Mutating a minibinder against flagellar FliJ

Target, the flagellar FliJ protein from a Planctomycetota bacterium: MPRDHRRIKRVLDIRALEEQSLRAHWAEAEARACHGEEAAAQASQDSSQARRDLSQAGQIGPRDARQALSDYSRLDSLARHTRSLAEQAGVQRREADDRRQPWTAKRQAVEGLRRLSEASRDELRREEEQREQAGLDEIAVARFLRATDLWTNPQSKKTSGSPSVAAADLSTQNRTYPPLAAPPSAGQA

Starting design, a 90-residue minibinder: MSLEKAIDILIKFFDKNDYDKPVTDSDGNVVDIILGEVDEEVDEYADVLLDYIKNHDDDDDDDDDDELLLNLDPDNPDDERRFLELYRAR

Predicted starting complex, target first:
């Protein structure tokens, strides 16, 4: 019925808003994960370049032990920095992945609600068309009965045209709303 | 007030009133919905809050309505009426 369709639409609107909020949270976490992964990749490239640069410097000229220990200490510091950024990127990637599931689950629910809302609107449209057709059929029957009465009984009296049926509106007569399979068991009026 | 807070308030309002129960299949798809029995005022409040959320501009203005929403208890029906009165008085 129109009230039930409007309620389904409100539920759809709320869940769509919830889905949009979850999407924004996932997008923020995804951006952090991407930036963390980029930072770790850059640090890894810098560490590799520093190793190549030292290998080349050792080929050009002699090095004393103090310079070698200083160079090794710098490479060790770069390696630890790279590992720290990689660990941080792993945490950020896990957070982004954890936020993806609630969003995709809610999106699935919203898609189902959208289909229900469309089905409810289509049923309302069919019910209105059937009611309009039944009204036209009742007029035609009343005209036929009056014409028949005038033919067989010229002193005819008023004929009450009885619209006994809003045909195919089965939801109005025989159901309580609902057994458990609602909505659109819109038979209570 | 942030969009998140407003959505959370509305979701809790629907849960408190047993507004709806989705029916899911084994794959998690929503295939039906059970609508709870609610008063017409619940529908009116839902419409007003949805309209507020859809039209809310999340800027830094000191808006008395935003302060009222921050102090609302979704479990208190008197707060629901109080919010509606202040929102409509704007």
């Amino acid at each position: 019925m129109p009230r039930d369709h409007r309620r389904i639409k409100r539920v759809l609107d709320i869940r769509a808003l919830e889905e949009q909020s979850l999407r924004a949270h996932w997008a923020e976490a995804e951006a952090r994960a991407c930036h963390g992964e980029e930072a770790a990749a850059q640090a890894s490239q810098d560490s590799s370049q520093a190793r190549r640069d030292l290998s080349q410097a050792g080929q050009i000229g002699p090095r004393d032990a103090r310079q070698a220990l200083s160079d090794y200490s710098r490479l060790d510091s770069l390696a630890r920095h790279t590992r720290s950024l990689a660990e941080q990127a792993g945490v950020q990637r896990r957070e982004a992945d954890d936020r993806r599931q609630p969003w995709t689950a809610k999106r699935q629910a919203v898609e189902g609600l959208r289909r229900l809302s469309e089905a409810s609107r289509d049923e309302l449209r069919r019910e209105e068309e059937q009611r309009e057709q039944a009204g036209l059929d009742e007029i035609a029957v009343a005209r036929f009965l009056r014409a028949t009465d005038l033919w067989t009984n010229p002193q005819s009296k008023k004929t009450s045209g009885s619209p006994s049926v809003a045909a195919a509106d089965l939801s109005t007569q025989n159901r309580t709303y609902p057994p458990l399979a609602a909505p659109p068991s819109a038979g209570q009026a | 007030m942030s969009l998140e807070k407003a959505i959370d308030i509305l979701i809790k309002f629907f849960d408190k009133n047993d507004y709806d129960k989705p029916v899911t299949d084994s794959d998690g798809n929503v295939v039906d919905i059970i609508l709870g029995e609610v008063d017409e005022e619940v529908d009116e409040y839902a419409d007003v809050l949805l309209d507020y959320i859809k039209n809310h501009d999340d800027d830094d203005d000191d808006d008395d309505d935003d302060e009222l929403l921050l102090n609302l208890d979704p479990d208190n029906p008197d707060d629901e009426r109080r919010f509606l009165e202040l929102y409509r008085a704007r």

The site is helical, formed mainly by target residues 4 to 25 and 108 to 116. It combines arginines (Arg6, Arg7, Arg10, Arg15) with hydrophobic side chains (Ile8, Val11, Ile14, Leu17, Leu113, Leu116). The binder meets it with two helices, two strands and their loops. Nothing here is measured in a lab: every structure is computed, and every effect is judged by a predicted score for the interface. Each round mutates the parent sequence, meaning the best design so far.

Round 1. Phe14His in helix 1 and Ile34Glu in strand 2 make computed binding go down. The binder's Phe14 lies against target Val11 and Ile14; histidine keeps Ile14 and hydrogen-bonds to Arg15, but lets go of Val11. Binder position 34 makes no steady contact in either form. The pose also shifts, so the cause is hard to assign. The starting design remains the parent.

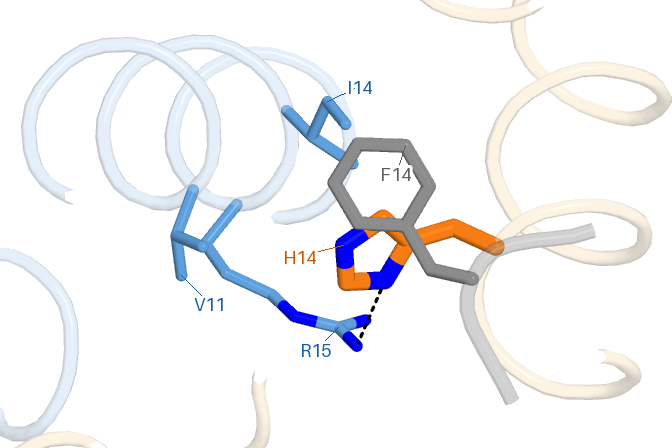
Phe14His beside target Val11, Ile14 and Arg15, with the old side chain gray, the new one orange and target residues blue. In every panel, a dashed line is a polar contact in that particular model; only those that persist from model to model count as bonds in the text.

Round 2. With Asp15Ser in helix 1 and Val31Met in strand 2, predicted binding is reduced. The binder's Asp15 only grazes target Arg15, and serine has no lasting contact. Both valine and methionine just brush target Leu116. Removing an acid near an arginine may matter, but such faint contacts explain little. Neither mutation is kept.

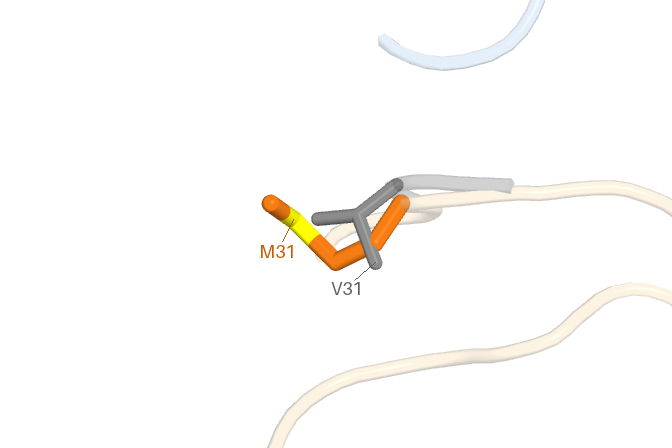
Val31Met, with no target residue near enough to draw.

Round 3. Ile7Arg and Ile11Asn, both in helix 1, give a design that is inferior by the score. The binder's Ile7 rests on target Leu17 and Glu18, and its Ile11 on target Ile14 and Glu18. The polar replacements hardly reach that surface. The likely cost is lost hydrophobic packing, and the parent stands.

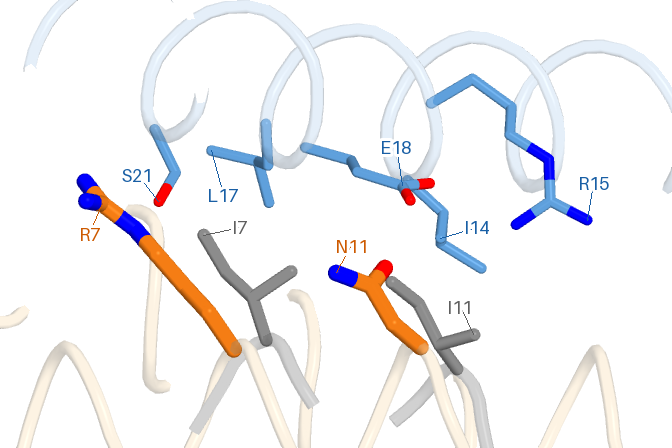
Ile7Arg and Ile11Asn with target Ile14, Arg15, Leu17, Glu18 and Ser21.

Round 4. After Gly28Phe in a loop and Lys54Leu in helix 2, computed binding goes down sharply. The variant cannot be placed reliably on the target. In the parent, binder Lys54 forms a salt bridge with target Asp13, which leucine cannot do, while Gly28 skims target Gln108. A bulky ring might also strain the loop. Either could be responsible, and both are dropped.

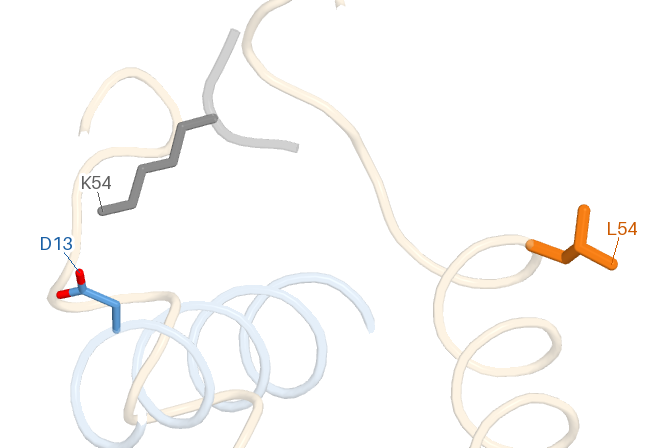
Lys54Leu near target Asp13, with the variant laid onto the parent's pose.

Round 5. Tyr19Leu in a loop and Asp20Arg in strand 1 leave predicted binding greatly reduced, with no trustworthy pose. In the parent, binder Tyr19 contacts target Arg7, Arg10 and Val11, and binder Asp20 touches Val11 and pairs with Arg15. Reversing that charge among arginines plausibly causes repulsion. The pair is discarded.

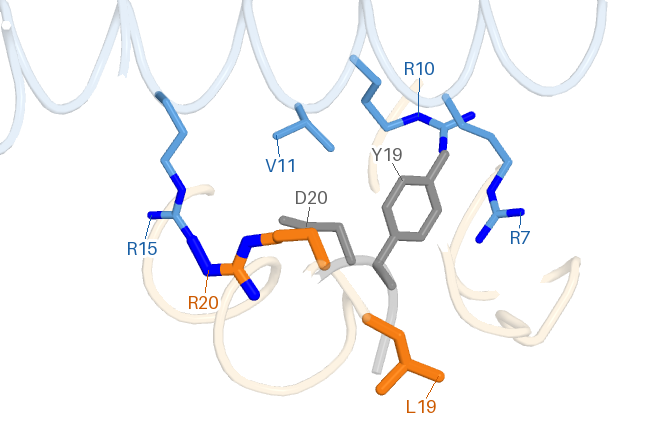
Tyr19Leu and Asp20Arg with target Arg7, Arg10, Val11 and Arg15.

Round 6. Tyr19Gln in the loop and Ile33Val in strand 2 leave predicted binding about unchanged. Glutamine retains only a trace of the tyrosine's contacts, and the shorter valine loosens its hold on target Ile8, Val11 and Leu116. The pose moves and binder Asp15 gains a salt bridge to target Arg15, perhaps compensating. The tyrosine appears dispensable, which points suspicion at Asp20Arg in round 5. The parent is retained.

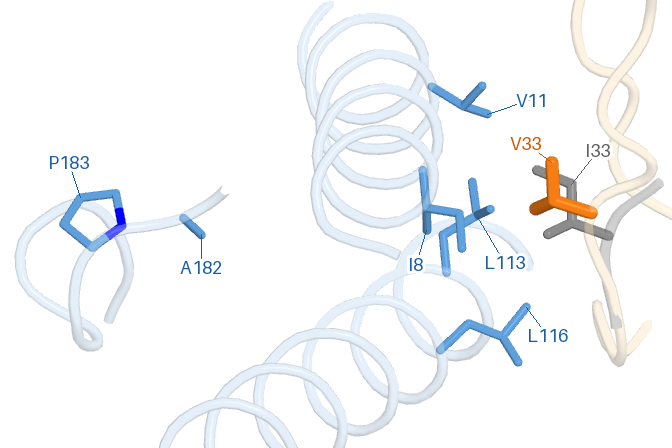
Ile33Val with target Ile8, Val11, Leu113, Leu116, Ala182 and Pro183.

Round 7. Computed binding holds roughly level with Val23Leu in strand 1 and Leu35Ile in strand 2. Binder position 23 stays off the target. The binder's Leu35 covers target Asp4, Arg7 and Ile8, whereas isoleucine reaches only Arg7. A new bridge from binder Asp15 to target Arg15 may offset this. Neither mutation carries forward.

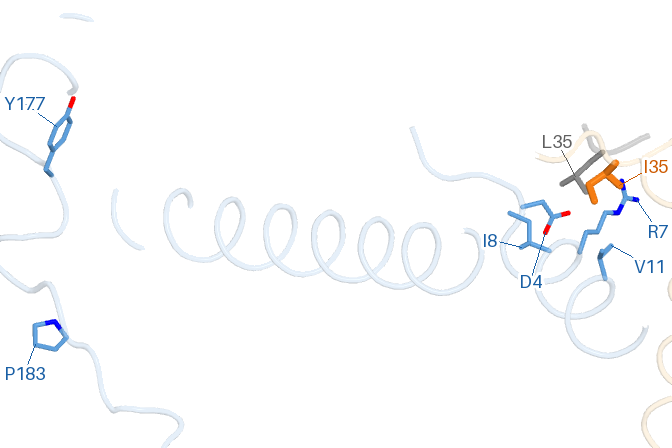
Leu35Ile with target Asp4, Arg7, Ile8, Val11, Tyr177 and Pro183.

Round 8. Asp15Glu in helix 1 with Leu35Val in strand 2 is inferior by the score. Valine, like isoleucine, touches only target Arg7, but this time no bridge to target Arg15 appears: glutamate makes no steady contact. The difference suggests that a negative charge at binder position 15 is not enough without suitable geometry. The parent stays.

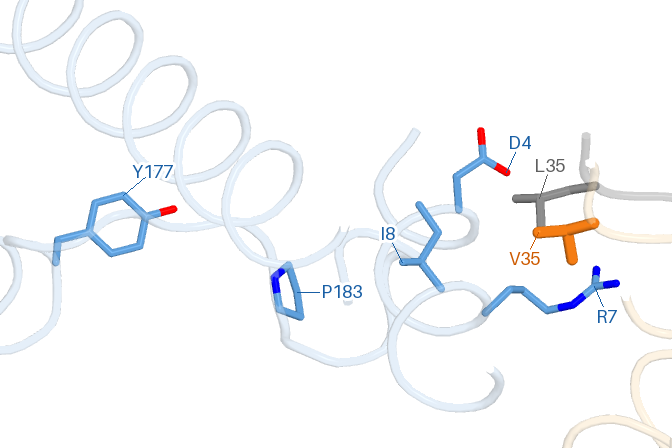
Leu35Val with target Asp4, Arg7, Ile8, Tyr177 and Pro183.

Round 9. With Pro22Glu in strand 1 and Val48Ala in helix 2, predicted binding is improved. Proline has no steady target contact, while glutamate lies along target Val11, Arg15 and Leu113 and forms a salt bridge with Arg15. Binder position 48 remains outside the interface. As the pose shifts, binder Asp15 also pairs with Arg15, and binder Tyr19 leaves target Arg7 and Val11. The added acid is the likelier source of the gain, though it is not tested alone. This variant becomes the parent sequence.

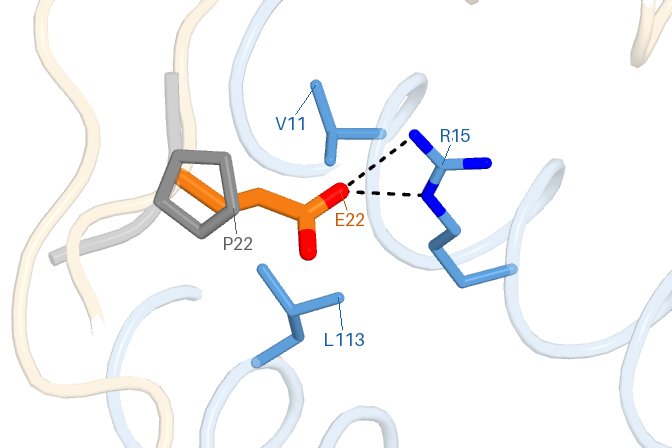
Pro22Glu with target Val11, Arg15 and Leu113.

Round 10. Leu10Ile in helix 1 and Leu50Glu in helix 2 send computed binding down. Binder position 10 still touches target Ile14. At position 50, leucine sits against target Arg10 and Asp13; glutamate bridges to Arg10 but brings its charge close to Asp13. Binder Asp20 also loses its own bridge to Arg10, so the extra acid may simply compete for a partner. Both mutations are set aside.

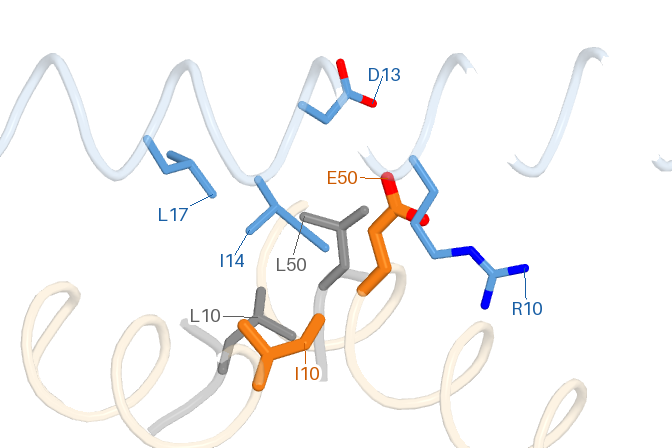
Leu10Ile and Leu50Glu with target Arg10, Asp13, Ile14 and Leu17.

Round 11. Asp18Thr in a loop and Asp65Ala in helix 3 make no clear difference to predicted binding. Neither binder position has a steady target contact before or after, suggesting that these acids contribute little to the interface. The parent is unchanged.

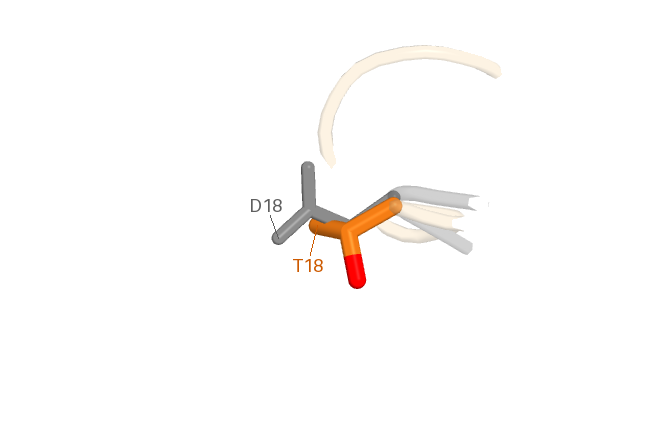
Asp18Thr, with no target residue close enough to show.

Round 12. Leu10Trp in helix 1 plus Val30Asp in a loop is far inferior by the score. Tryptophan keeps the contact with target Ile14. The binder's Val30 nestles against target Ala109 and Leu113, but aspartate exchanges these for a hydrogen bond to Gln108. The pose shifts, and binder Asp20 loses target Arg7 and Arg10. A charge probably suits this hydrophobic patch poorly, although the tryptophan's bulk may contribute. Neither is adopted.

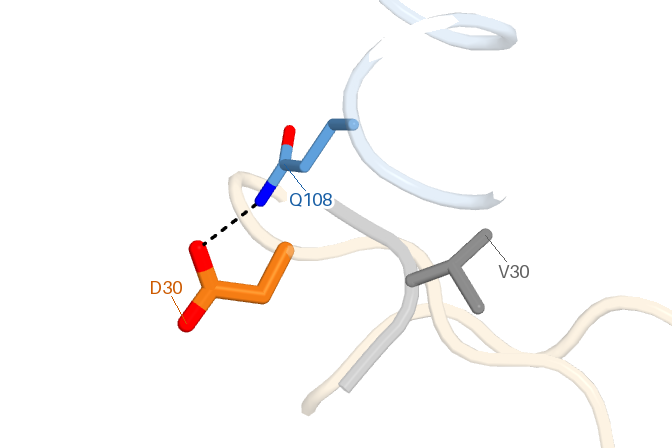
Val30Asp near target Gln108, with the old binder laid onto the new pose.

Round 13. Computed binding goes up with Ile11Val and Phe14His, both in helix 1. Valine preserves the contact with target Glu18. Histidine stays on target Val11 and Ile14, giving up the phenylalanine's contact with Arg15, and binder Tyr19 regains a backbone hydrogen bond to target Arg7. These small changes do not clearly explain the gain. Phe14His also appears in round 1, where it loses Val11, so its effect may depend on the surrounding sequence. Both mutations enter the parent sequence.

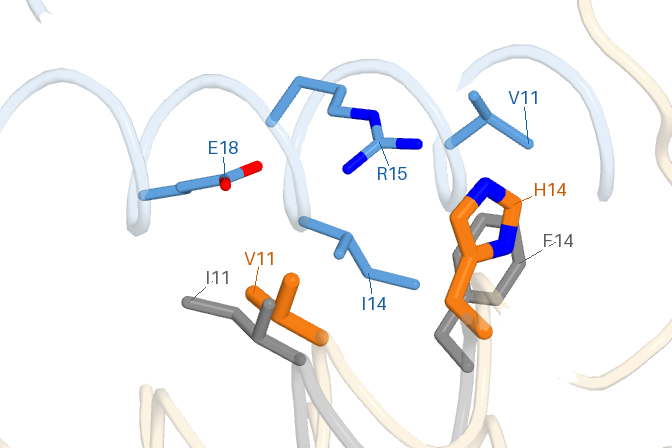
Ile11Val and Phe14His with target Val11, Ile14, Arg15 and Glu18.

Round 14. Glu22Arg in strand 1 and Leu50Phe in helix 2 reduce predicted binding heavily. Arginine forfeits the salt bridge to target Arg15 and sits close to the like charges of Arg15 and Lys106. Phenylalanine leaves target Arg10 and spreads over Asp13, Ile14 and Leu17. The charge reversal is the more obvious suspect, consistent with round 9. The parent is kept.

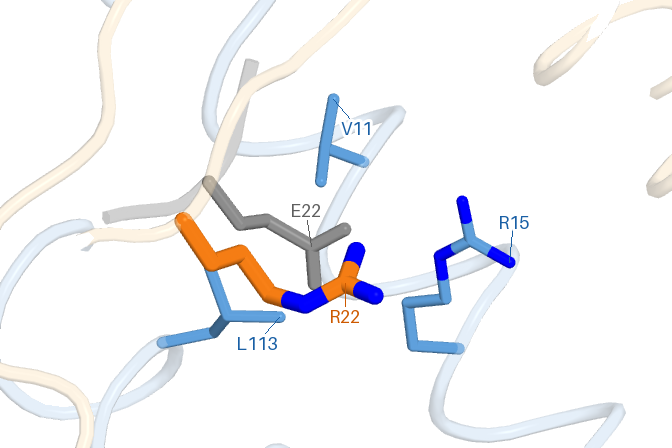
Glu22Arg with target Val11, Arg15 and Leu113.

Round 15. Gly36His in a loop and Asp43Glu in helix 2 leave computed binding essentially where it is. Binder position 36 hydrogen-bonds to target Arg7 through the backbone with either residue. Aspartate at 43 pairs with target Arg6 and Arg10, and glutamate with Arg3, Arg7 and Arg10. With so many arginines nearby, either acid seems able to find partners. The mutations are not taken up.

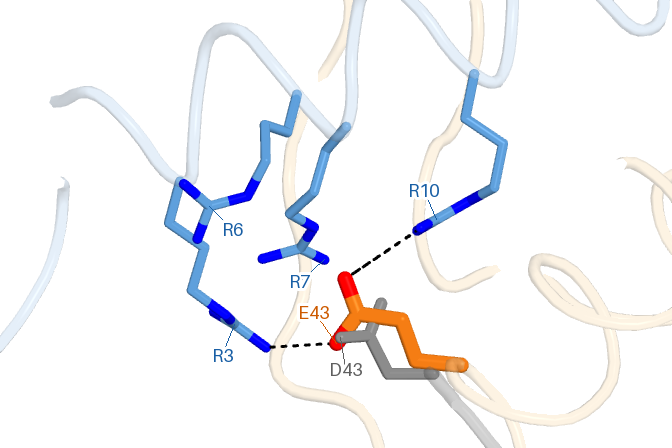
Asp43Glu with target Arg3, Arg6, Arg7 and Arg10.

Round 16. With Asp27Leu in a loop and Asp47His in helix 2, computed binding goes down steeply, and no reliable complex emerges. In the parent, binder Asp47 bridges target Arg6 and Arg10, a role that mostly neutral histidine cannot fill. Binder Asp27 has a backbone hydrogen bond to target Gln108, and its side chain may help shape the loop. The two effects cannot be separated, and the parent stands.

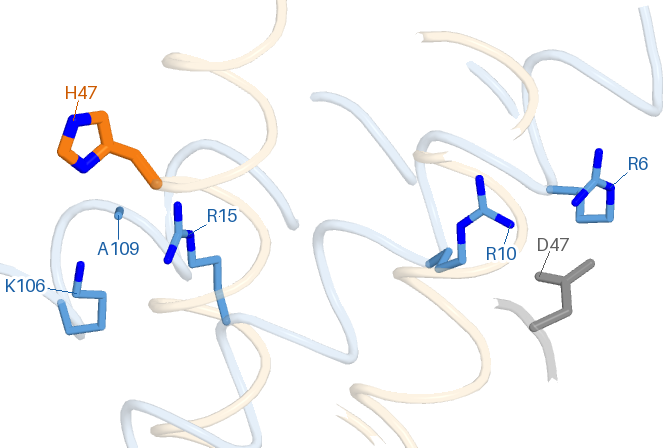
Asp47His with target Arg6, Arg10, Arg15, Lys106 and Ala109, the variant laid onto the parent's pose.

Round 17. Predicted binding is much the same after Glu37Asp in a loop and Ala46Leu in helix 2. Binder position 37 has no steady contact with either acid. Alanine and leucine both lean on target Arg10, so the extra bulk seems tolerated without adding anything. Neither is kept.

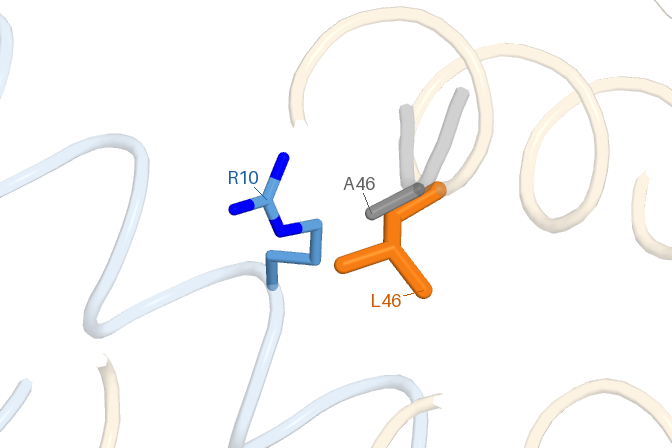
Ala46Leu beside target Arg10.

The best design comes from round 13 and carries Ile11Val, Phe14His, Pro22Glu and Val48Ala. It is far superior to the start by the score, with a confidently predicted interface.

Final sequence: MSLEKAIDILVKFHDKNDYDKEVTDSDGNVVDIILGEVDEEVDEYADALLDYIKNHDDDDDDDDDDELLLNLDPDNPDDERRFLELYRAR

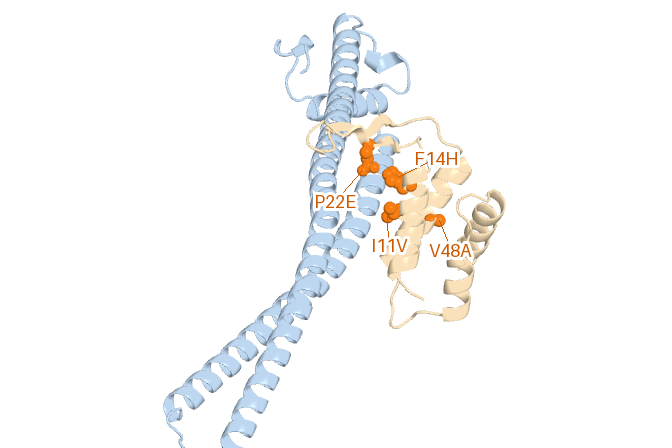
The final complex, with the target pale blue, the binder pale orange and the side chains that differ from the start as orange spheres.

The predictions favor a binder that meets this target's arginines with well-placed acids. Binder Asp15 and Glu22 pair with target Arg15, Asp20 with Arg7 and Arg10, and Asp43 and Asp47 with Arg6 and Arg10. Glutamate also appears acceptable at 43. The charges reverse at target Asp13, which takes the binder's Lys54.

Between these pairs, the predictions favor moderately sized hydrophobic side chains. Binder Ile7, Leu10, Val11 and Ile53 cover target Ile14, Leu17 and Glu18, and Leu50 lies against Arg10 and Asp13. Binder Val30 and Ile33 cover target Ile8, Val11, Ala109, Leu113 and Leu116. Histidine at binder position 14 is favored in the setting where it still touches target Val11 and Ile14.

Because every mutation is tested in a pair, the warnings are inferences. The predictions disfavor positive charge at binder positions 20 and 22, loss of charge at 47 or 54, polar replacements at 7, 11 and 30, and an acid at 50 beside target Asp13.